Shaping a nanobody against a rice small heat shock protein

A lone isoleucine, linking a turn of helix to a strand, is the landmark of this site on the sHSP domain of the 23.2 kDa heat shock protein from Oryza sativa subsp. japonica. All structures and binding outcomes here are computed by a model rather than measured.

Target sequence: DVAMLSMARVDWRETGDAHEVVVDVPGMRKEDLRVEVEDNRVLRISGERRREETTEQKGGGDHWHREERSYGRFWRQLRLPDNADLDSIAASLDNGVLTVRFRKLAPDQIKGPRVVGIASA

Starting nanobody: QVQLVETGGGLVQPGGSLRLSCTASGFTIGDYYMRWVRQAPGKGLEWLSGITGDIPIITYADSVKGRFTISRDNAKNTLYLQMNSLQPDDTAVYFCAASEAPRFDSDGSAGDPKYWGQGTQVTVSS

The two are predicted to dock like this:
Amino acid sequence: DVAMLSMARVDWRETGDAHEVVVDVPGMRKEDLRVEVEDNRVLRISGERRREETTEQKGGGDHWHREERSYGRFWRQLRLPDNADLDSIAASLDNGVLTVRFRKLAPDQIKGPRVVGIASA
Amino acid sequence: QVQLVETGGGLVQPGGSLRLSCTASGFTIGDYYMRWVRQAPGKGLEWLSGITGDIPIITYADSVKGRFTISRDNAKNTLYLQMNSLQPDDTAVYFCAASEAPRFDSDGSAGDPKYWGQGTQVTVSS
């Protein structure tokens, strides 16, 4: 039962040949996270922090003195620049920080729809 | 030893749905950039969707966004393509393919596929 939907803070920087999107996702594991590119221009990052299961699995009731941790789903959407190289997108998770990086296309590579090229190595 | 086998193709009416499966042997799909690609009669190859990475990164071509969903089950070493709202111009042979996954710490994009399946025919006709 997801209790809330929240928006994580995101830093986005442009470096030499790349873009880097950094998101705090405390307590989430890689299987709790999802990165999607929609319409070749929208990056969607989402995840879910599940509430820990307790009473029913242990056979007894717990006494909670405080219950203040956040859980539930988050969702963040960013518009990708026209020069994003969508075949270079990679992500890493380190100590609760998700980093999504992608390279820039050269200006003459931005044109046209994506072509499946056996010759495009 | 290495093999990709697509299943799930067939004949379907416009507006219908199909789910394609692609089962790999000889390698672990979770370590590869897995793609779905199709070839319509008389046409070239068209990339449709891809999935890569432990934190899955999923990309769709504009032509199939919102209608097709890629997924994978690493325990079964199987890639899926759920196709909804099929139209006659989706008629094609559908292939799964595998290439080396892009790595952020290198300048590479995903390369040419190393492995291809045999393809499965999807026909959308009233």

Residues are numbered sequentially along each chain, not by an antibody scheme. That isoleucine, target Ile89, meets Ile57 of the binder's CDR2, a loop that also pairs its backbone with target Val35 and Val37. CDR3 covers the target around Asp87 and Arg101, while the framework reaches target Val116. Each trial alters the template, the best design so far.

What does D112E in CDR3 do? The modelled interface probably deteriorates, so the template stays. Asp112 only brushes target Gly117, Ile118 and Ala119, whereas the longer glutamate forms a salt bridge with target Arg114. However, the pose shifts, and lost framework packing on target Arg114, Val116 and Ile118 may outweigh the gain.

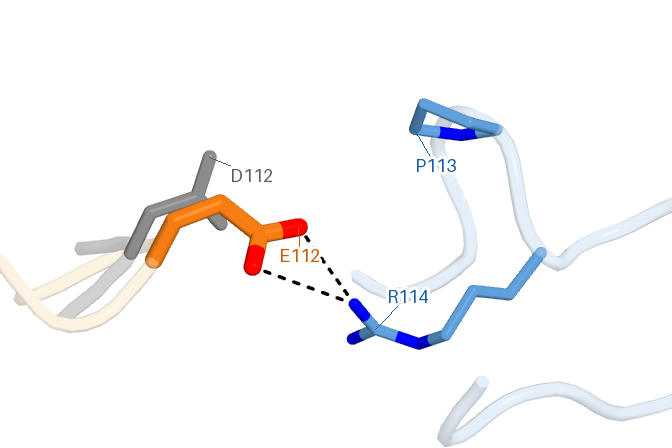
D112E near target Pro113 and Arg114, with the old binder laid onto the new pose, the old side chain gray, the new one orange and target residues blue. These views use one predicted model apiece and draw its polar contacts as dashes; the text follows the consensus of the predictions, so the two can differ.

How does Y33N+I57Y+F104Q, spanning all three CDRs, fare? The modelled interface deteriorates sharply, and the set is dropped. In the template, Tyr33 grazes target Asp87, Ile57 nestles against target Val35, Ile89 and Ala90, and Phe104 rests on target Ala90 and Arg101. The variant cannot be placed reliably. Disturbed nonpolar packing is a plausible cause, but no single substitution can be blamed.

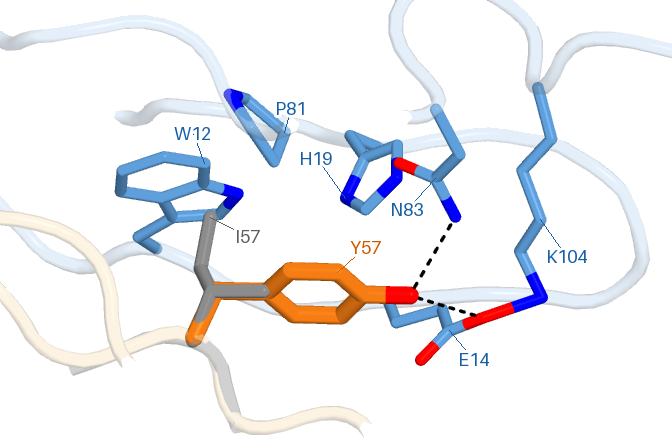
I57Y with target Trp12, Glu14, His19, Pro81, Asn83 and Lys104, the old binder overlaid on the new pose.

What happens when A110G removes a methyl group from CDR3? The modelled interface is essentially unchanged, and alanine stays. Its backbone hydrogen bond with target Asp87 fades to a light touch with glycine, but new contacts from binder Tyr33 and Arg35 to target Val116 may compensate.

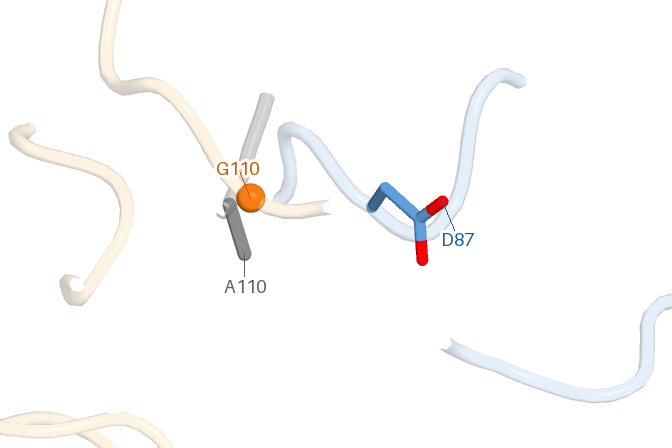
A110G beside target Asp87.

And P56V in CDR2? The modelled interface improves greatly, making this the new template. Valine keeps proline's backbone hydrogen bond with target Val35 and adds packing against target Arg34. That contact, along with valine's preference for extended backbones, probably suits pairing with the target strand.

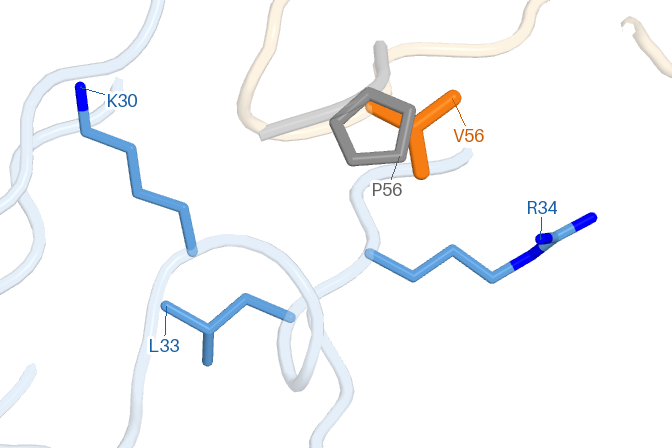
P56V with target Lys30, Leu33 and Arg34.

Does S106G in CDR3 make a difference? The modelled interface holds about level, and the template keeps serine. Neither residue makes a lasting target contact here, which fits the result.

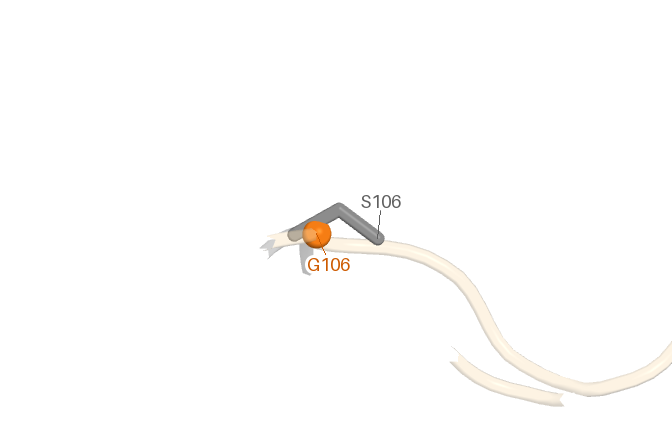
S106G, with no target residue near enough to draw.

What comes of P113W, later in CDR3? The modelled interface deteriorates, so proline remains. Tryptophan preserves the contact with target Val116, adds Gly117 and forms a backbone hydrogen bond with Ala119. Meanwhile binder Tyr60 loses its backbone bond to target Val37, suggesting that the local gains come at the expense of strand pairing.

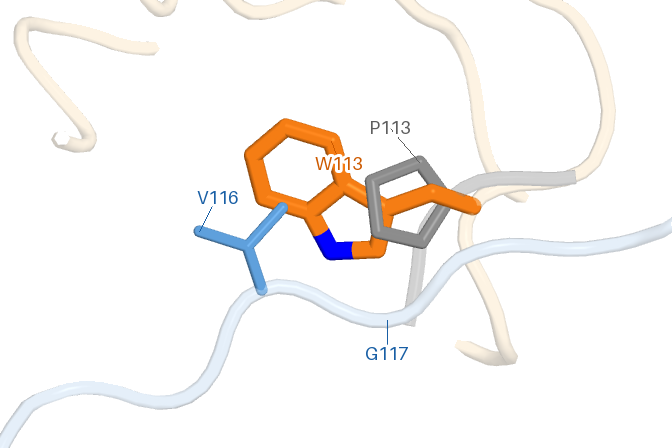
P113W with target Val116 and Gly117.

How does CDR2 respond to T52F? The modelled interface improves slightly, and Phe52 joins the template. Threonine has no stable partner, while the ring just reaches target Ile89. Some packing elsewhere disappears, so the contacts do not clearly explain the gain.

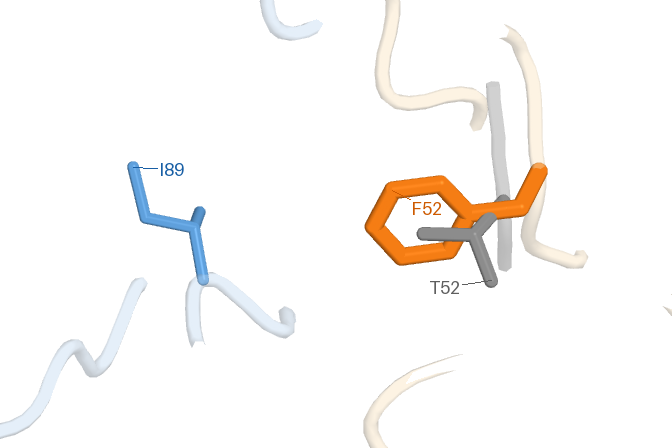
T52F beside target Ile89.

What about R103P+F104I+A110G in CDR3? The modelled interface deteriorates severely, and none is kept. Template Arg103 skims target Ala90, Phe104 now spreads across target Ala90, Ala91, Ser92, Thr99 and Arg101, and Ala110 bonds to the backbone of target Asp87. The variant has no dependable placement. Since A110G alone is neutral on an earlier template, suspicion falls on the other substitutions or the combination.

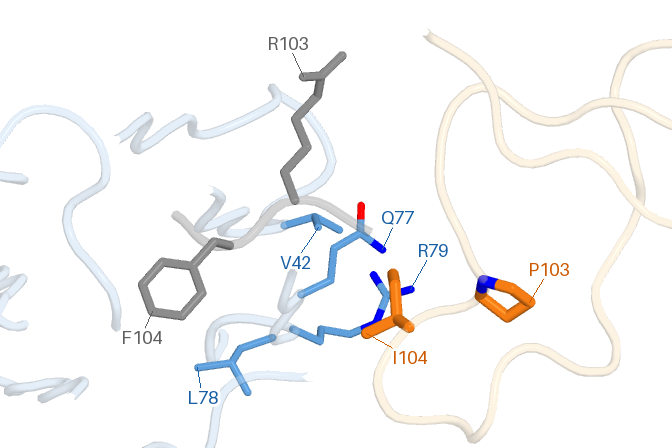
F104I and R103P with target Val42, Gln77, Leu78 and Arg79, the old binder overlaid on the new pose.

What does I57N do in CDR2? The modelled interface deteriorates drastically, and isoleucine stays. With asparagine, the model finds no convincing arrangement. Ile57 lies against target Val35, Ile89 and Ala90, a nonpolar patch that probably offers a polar amide little in return for shedding water.

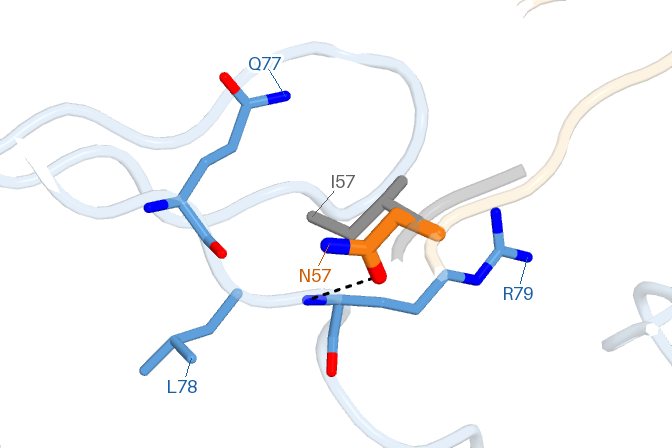
I57N with target Gln77, Leu78 and Arg79, the old binder overlaid on the new pose.

Where does F52R+A101P+R103S lead? The modelled interface deteriorates, leaving the template as it is. Unlike phenylalanine, Arg52 hydrogen bonds to the backbone of target Leu86 and Ile89. In CDR3, position 101 still lacks a steady partner and 103 still grazes target Ala90. Elsewhere, binder Val56 leaves target Arg34, and binder Asp107 loses its salt bridge with target Arg103. These losses may outweigh the new bonds.

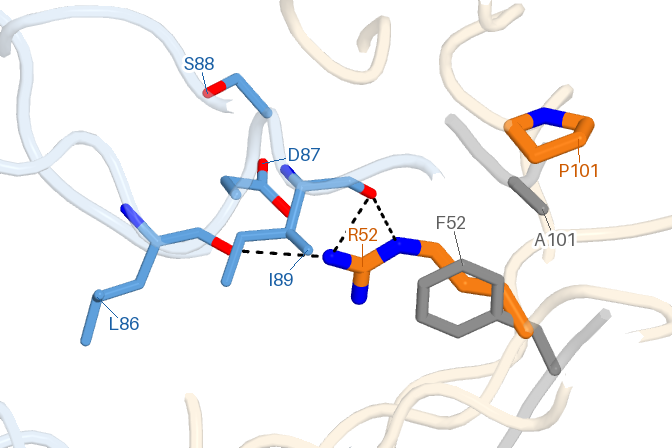
F52R and A101P with target Leu86, Asp87, Ser88 and Ile89.

What is the effect of I58K in CDR2? The modelled interface deteriorates, and lysine is set aside. The backbone bonds to target Val35 and Val37 survive, but the new positive charge sits near target Arg34. Repulsion is a likely contributor, and binder Tyr60 also loses a backbone bond with target Asp39.

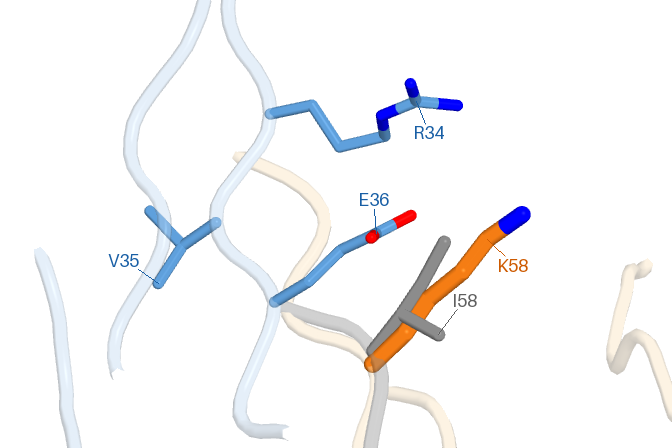
I58K with target Arg34, Val35 and Glu36.

How does F104K fare in CDR3? Here the modelled interface deteriorates, so Phe104 stays. Lysine touches and hydrogen bonds to target Ser92, but gives up the ring's packing on target Ala90, Ala91, Thr99 and Arg101, as well as the backbone bond to Arg101. A narrow polar contact seems a poor exchange for broad coverage.

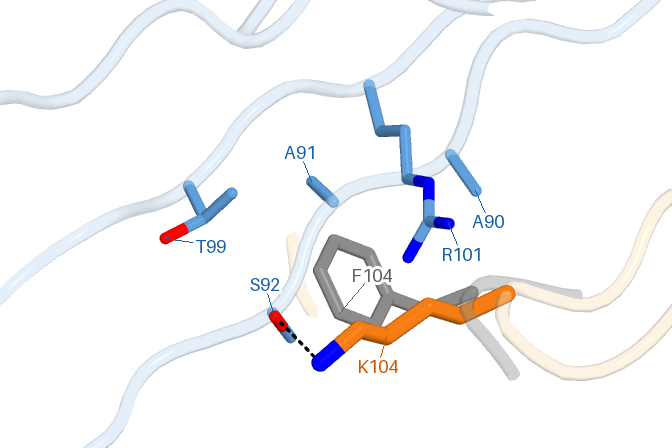
F104K with target Ala90, Ala91, Ser92, Thr99 and Arg101.

What follows from R103S+A110S+K114P in the same loop? The modelled interface deteriorates, and the set is discarded. Ser103 still brushes target Ala90, Ser110 keeps the backbone bond with target Asp87, and Pro114 skims the target's tail, where lysine has no steady contact. However, binder Pro102, Phe104 and Asp107 lose interactions with target Ser88, Arg101 and Arg103, respectively, hinting that the loop sits differently.

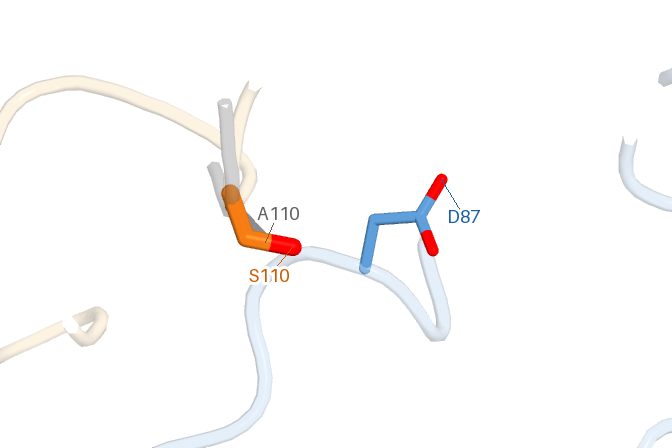
A110S beside target Asp87.

What does I55Y+V56I+P102D do across CDR2 and CDR3? The modelled interface deteriorates steeply, and the template stands. Its Ile55 fits among target Lys30, Ala91, Ser92, Leu93 and Leu98, with Val56 against target Arg34 and Pro102 against target Ser88. No trustworthy pose emerges for the variant. Tyrosine might crowd the pocket, or aspartate repel target Asp87, but the trial cannot separate the causes.

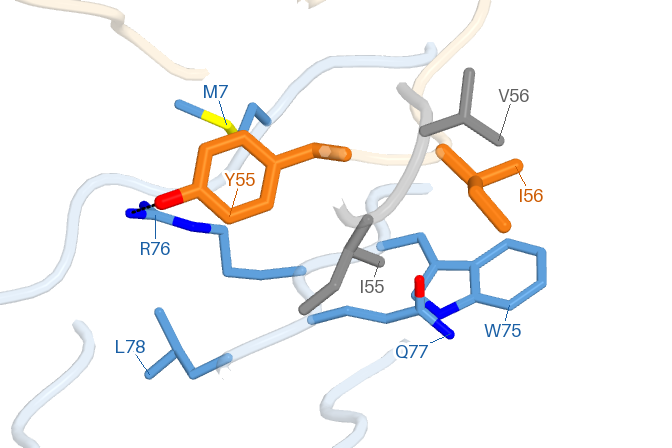
I55Y and V56I with target Met7, Trp75, Arg76, Gln77 and Leu78, the old binder overlaid on the new pose.

And T59I+F104M+S109K, across the same loops? The modelled interface improves slightly, and all three enter the template. Ile59 settles against target Val37, which threonine only grazes, and Met104 retains phenylalanine's contacts. Lys109 replaces serine's hydrogen bond to target Asp85 with a salt bridge. The added packing and charge pairing may both help, though neither is tested alone.

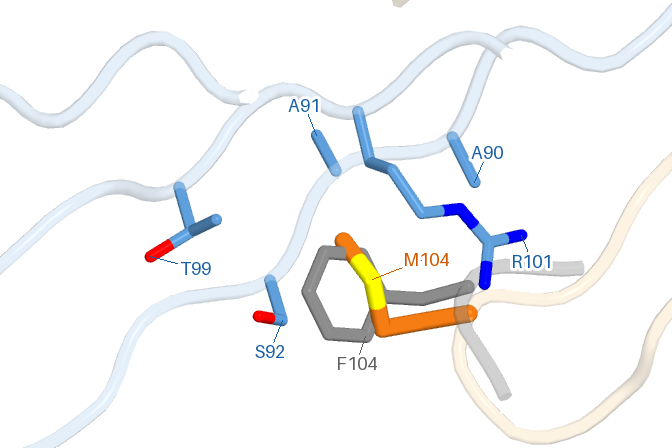
F104M with target Ala90, Ala91, Ser92, Thr99 and Arg101.

What happens with P102L in CDR3? The modelled interface deteriorates, and proline is retained. Pro102 lies against target Ser88 and Ile89, whereas leucine only brushes Asp87 and Ile89. Binder Phe52 also loses its packing on target Ile89, and Met104 on target Thr99, so proline may hold the loop in a shape that serves its neighbours.

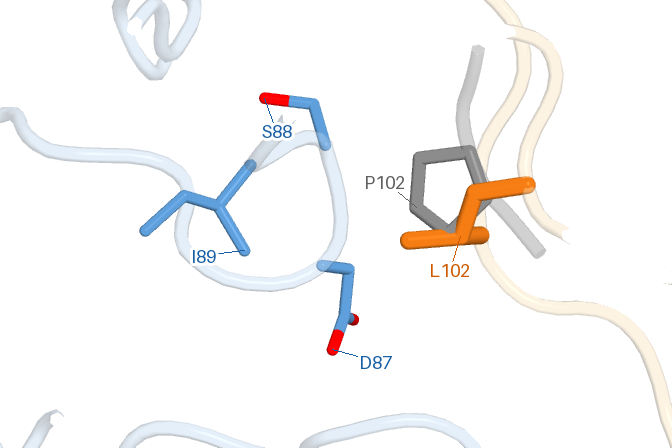
P102L with target Asp87, Ser88 and Ile89.

The best design overall carries T52F+P56V+T59I+F104M+S109K. Its modelled interface is confidently predicted and improves greatly on the start.

Final nanobody: QVQLVETGGGLVQPGGSLRLSCTASGFTIGDYYMRWVRQAPGKGLEWLSGIFGDIVIIIYADSVKGRFTISRDNAKNTLYLQMNSLQPDDTAVYFCAASEAPRMDSDGKAGDPKYWGQGTQVTVSS

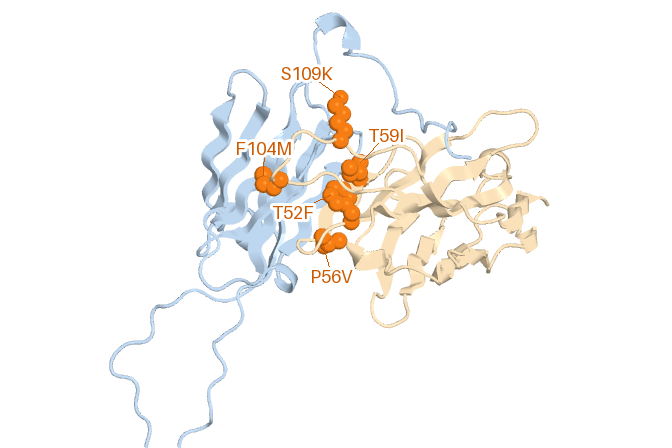
The whole final complex, with the target pale blue, the binder pale orange and side chains that differ from the start as orange spheres.

The predictions favor a binder whose CDR2 pairs with the target strand at Val35 and Val37 and presents nonpolar side chains. Valine at binder position 56 gives the clearest gain, Ile55 and Ile57 supply the hydrophobic packing, and Ile58 avoids placing a positive charge beside target Arg34. Support for binder Phe52 and Ile59 is more modest.

In CDR3, they favor proline at 102, a large nonpolar side chain such as phenylalanine or methionine at 104, and complementary charges, with Asp107 facing target Arg103 and possibly Lys109 facing target Asp85. Hydrophobic framework residues cover target Val116 and Ile118. The predictions argue against asparagine at binder position 57, lysine at 58 or 104, leucine at 102, and new contacts gained at the cost of existing strand pairing or packing.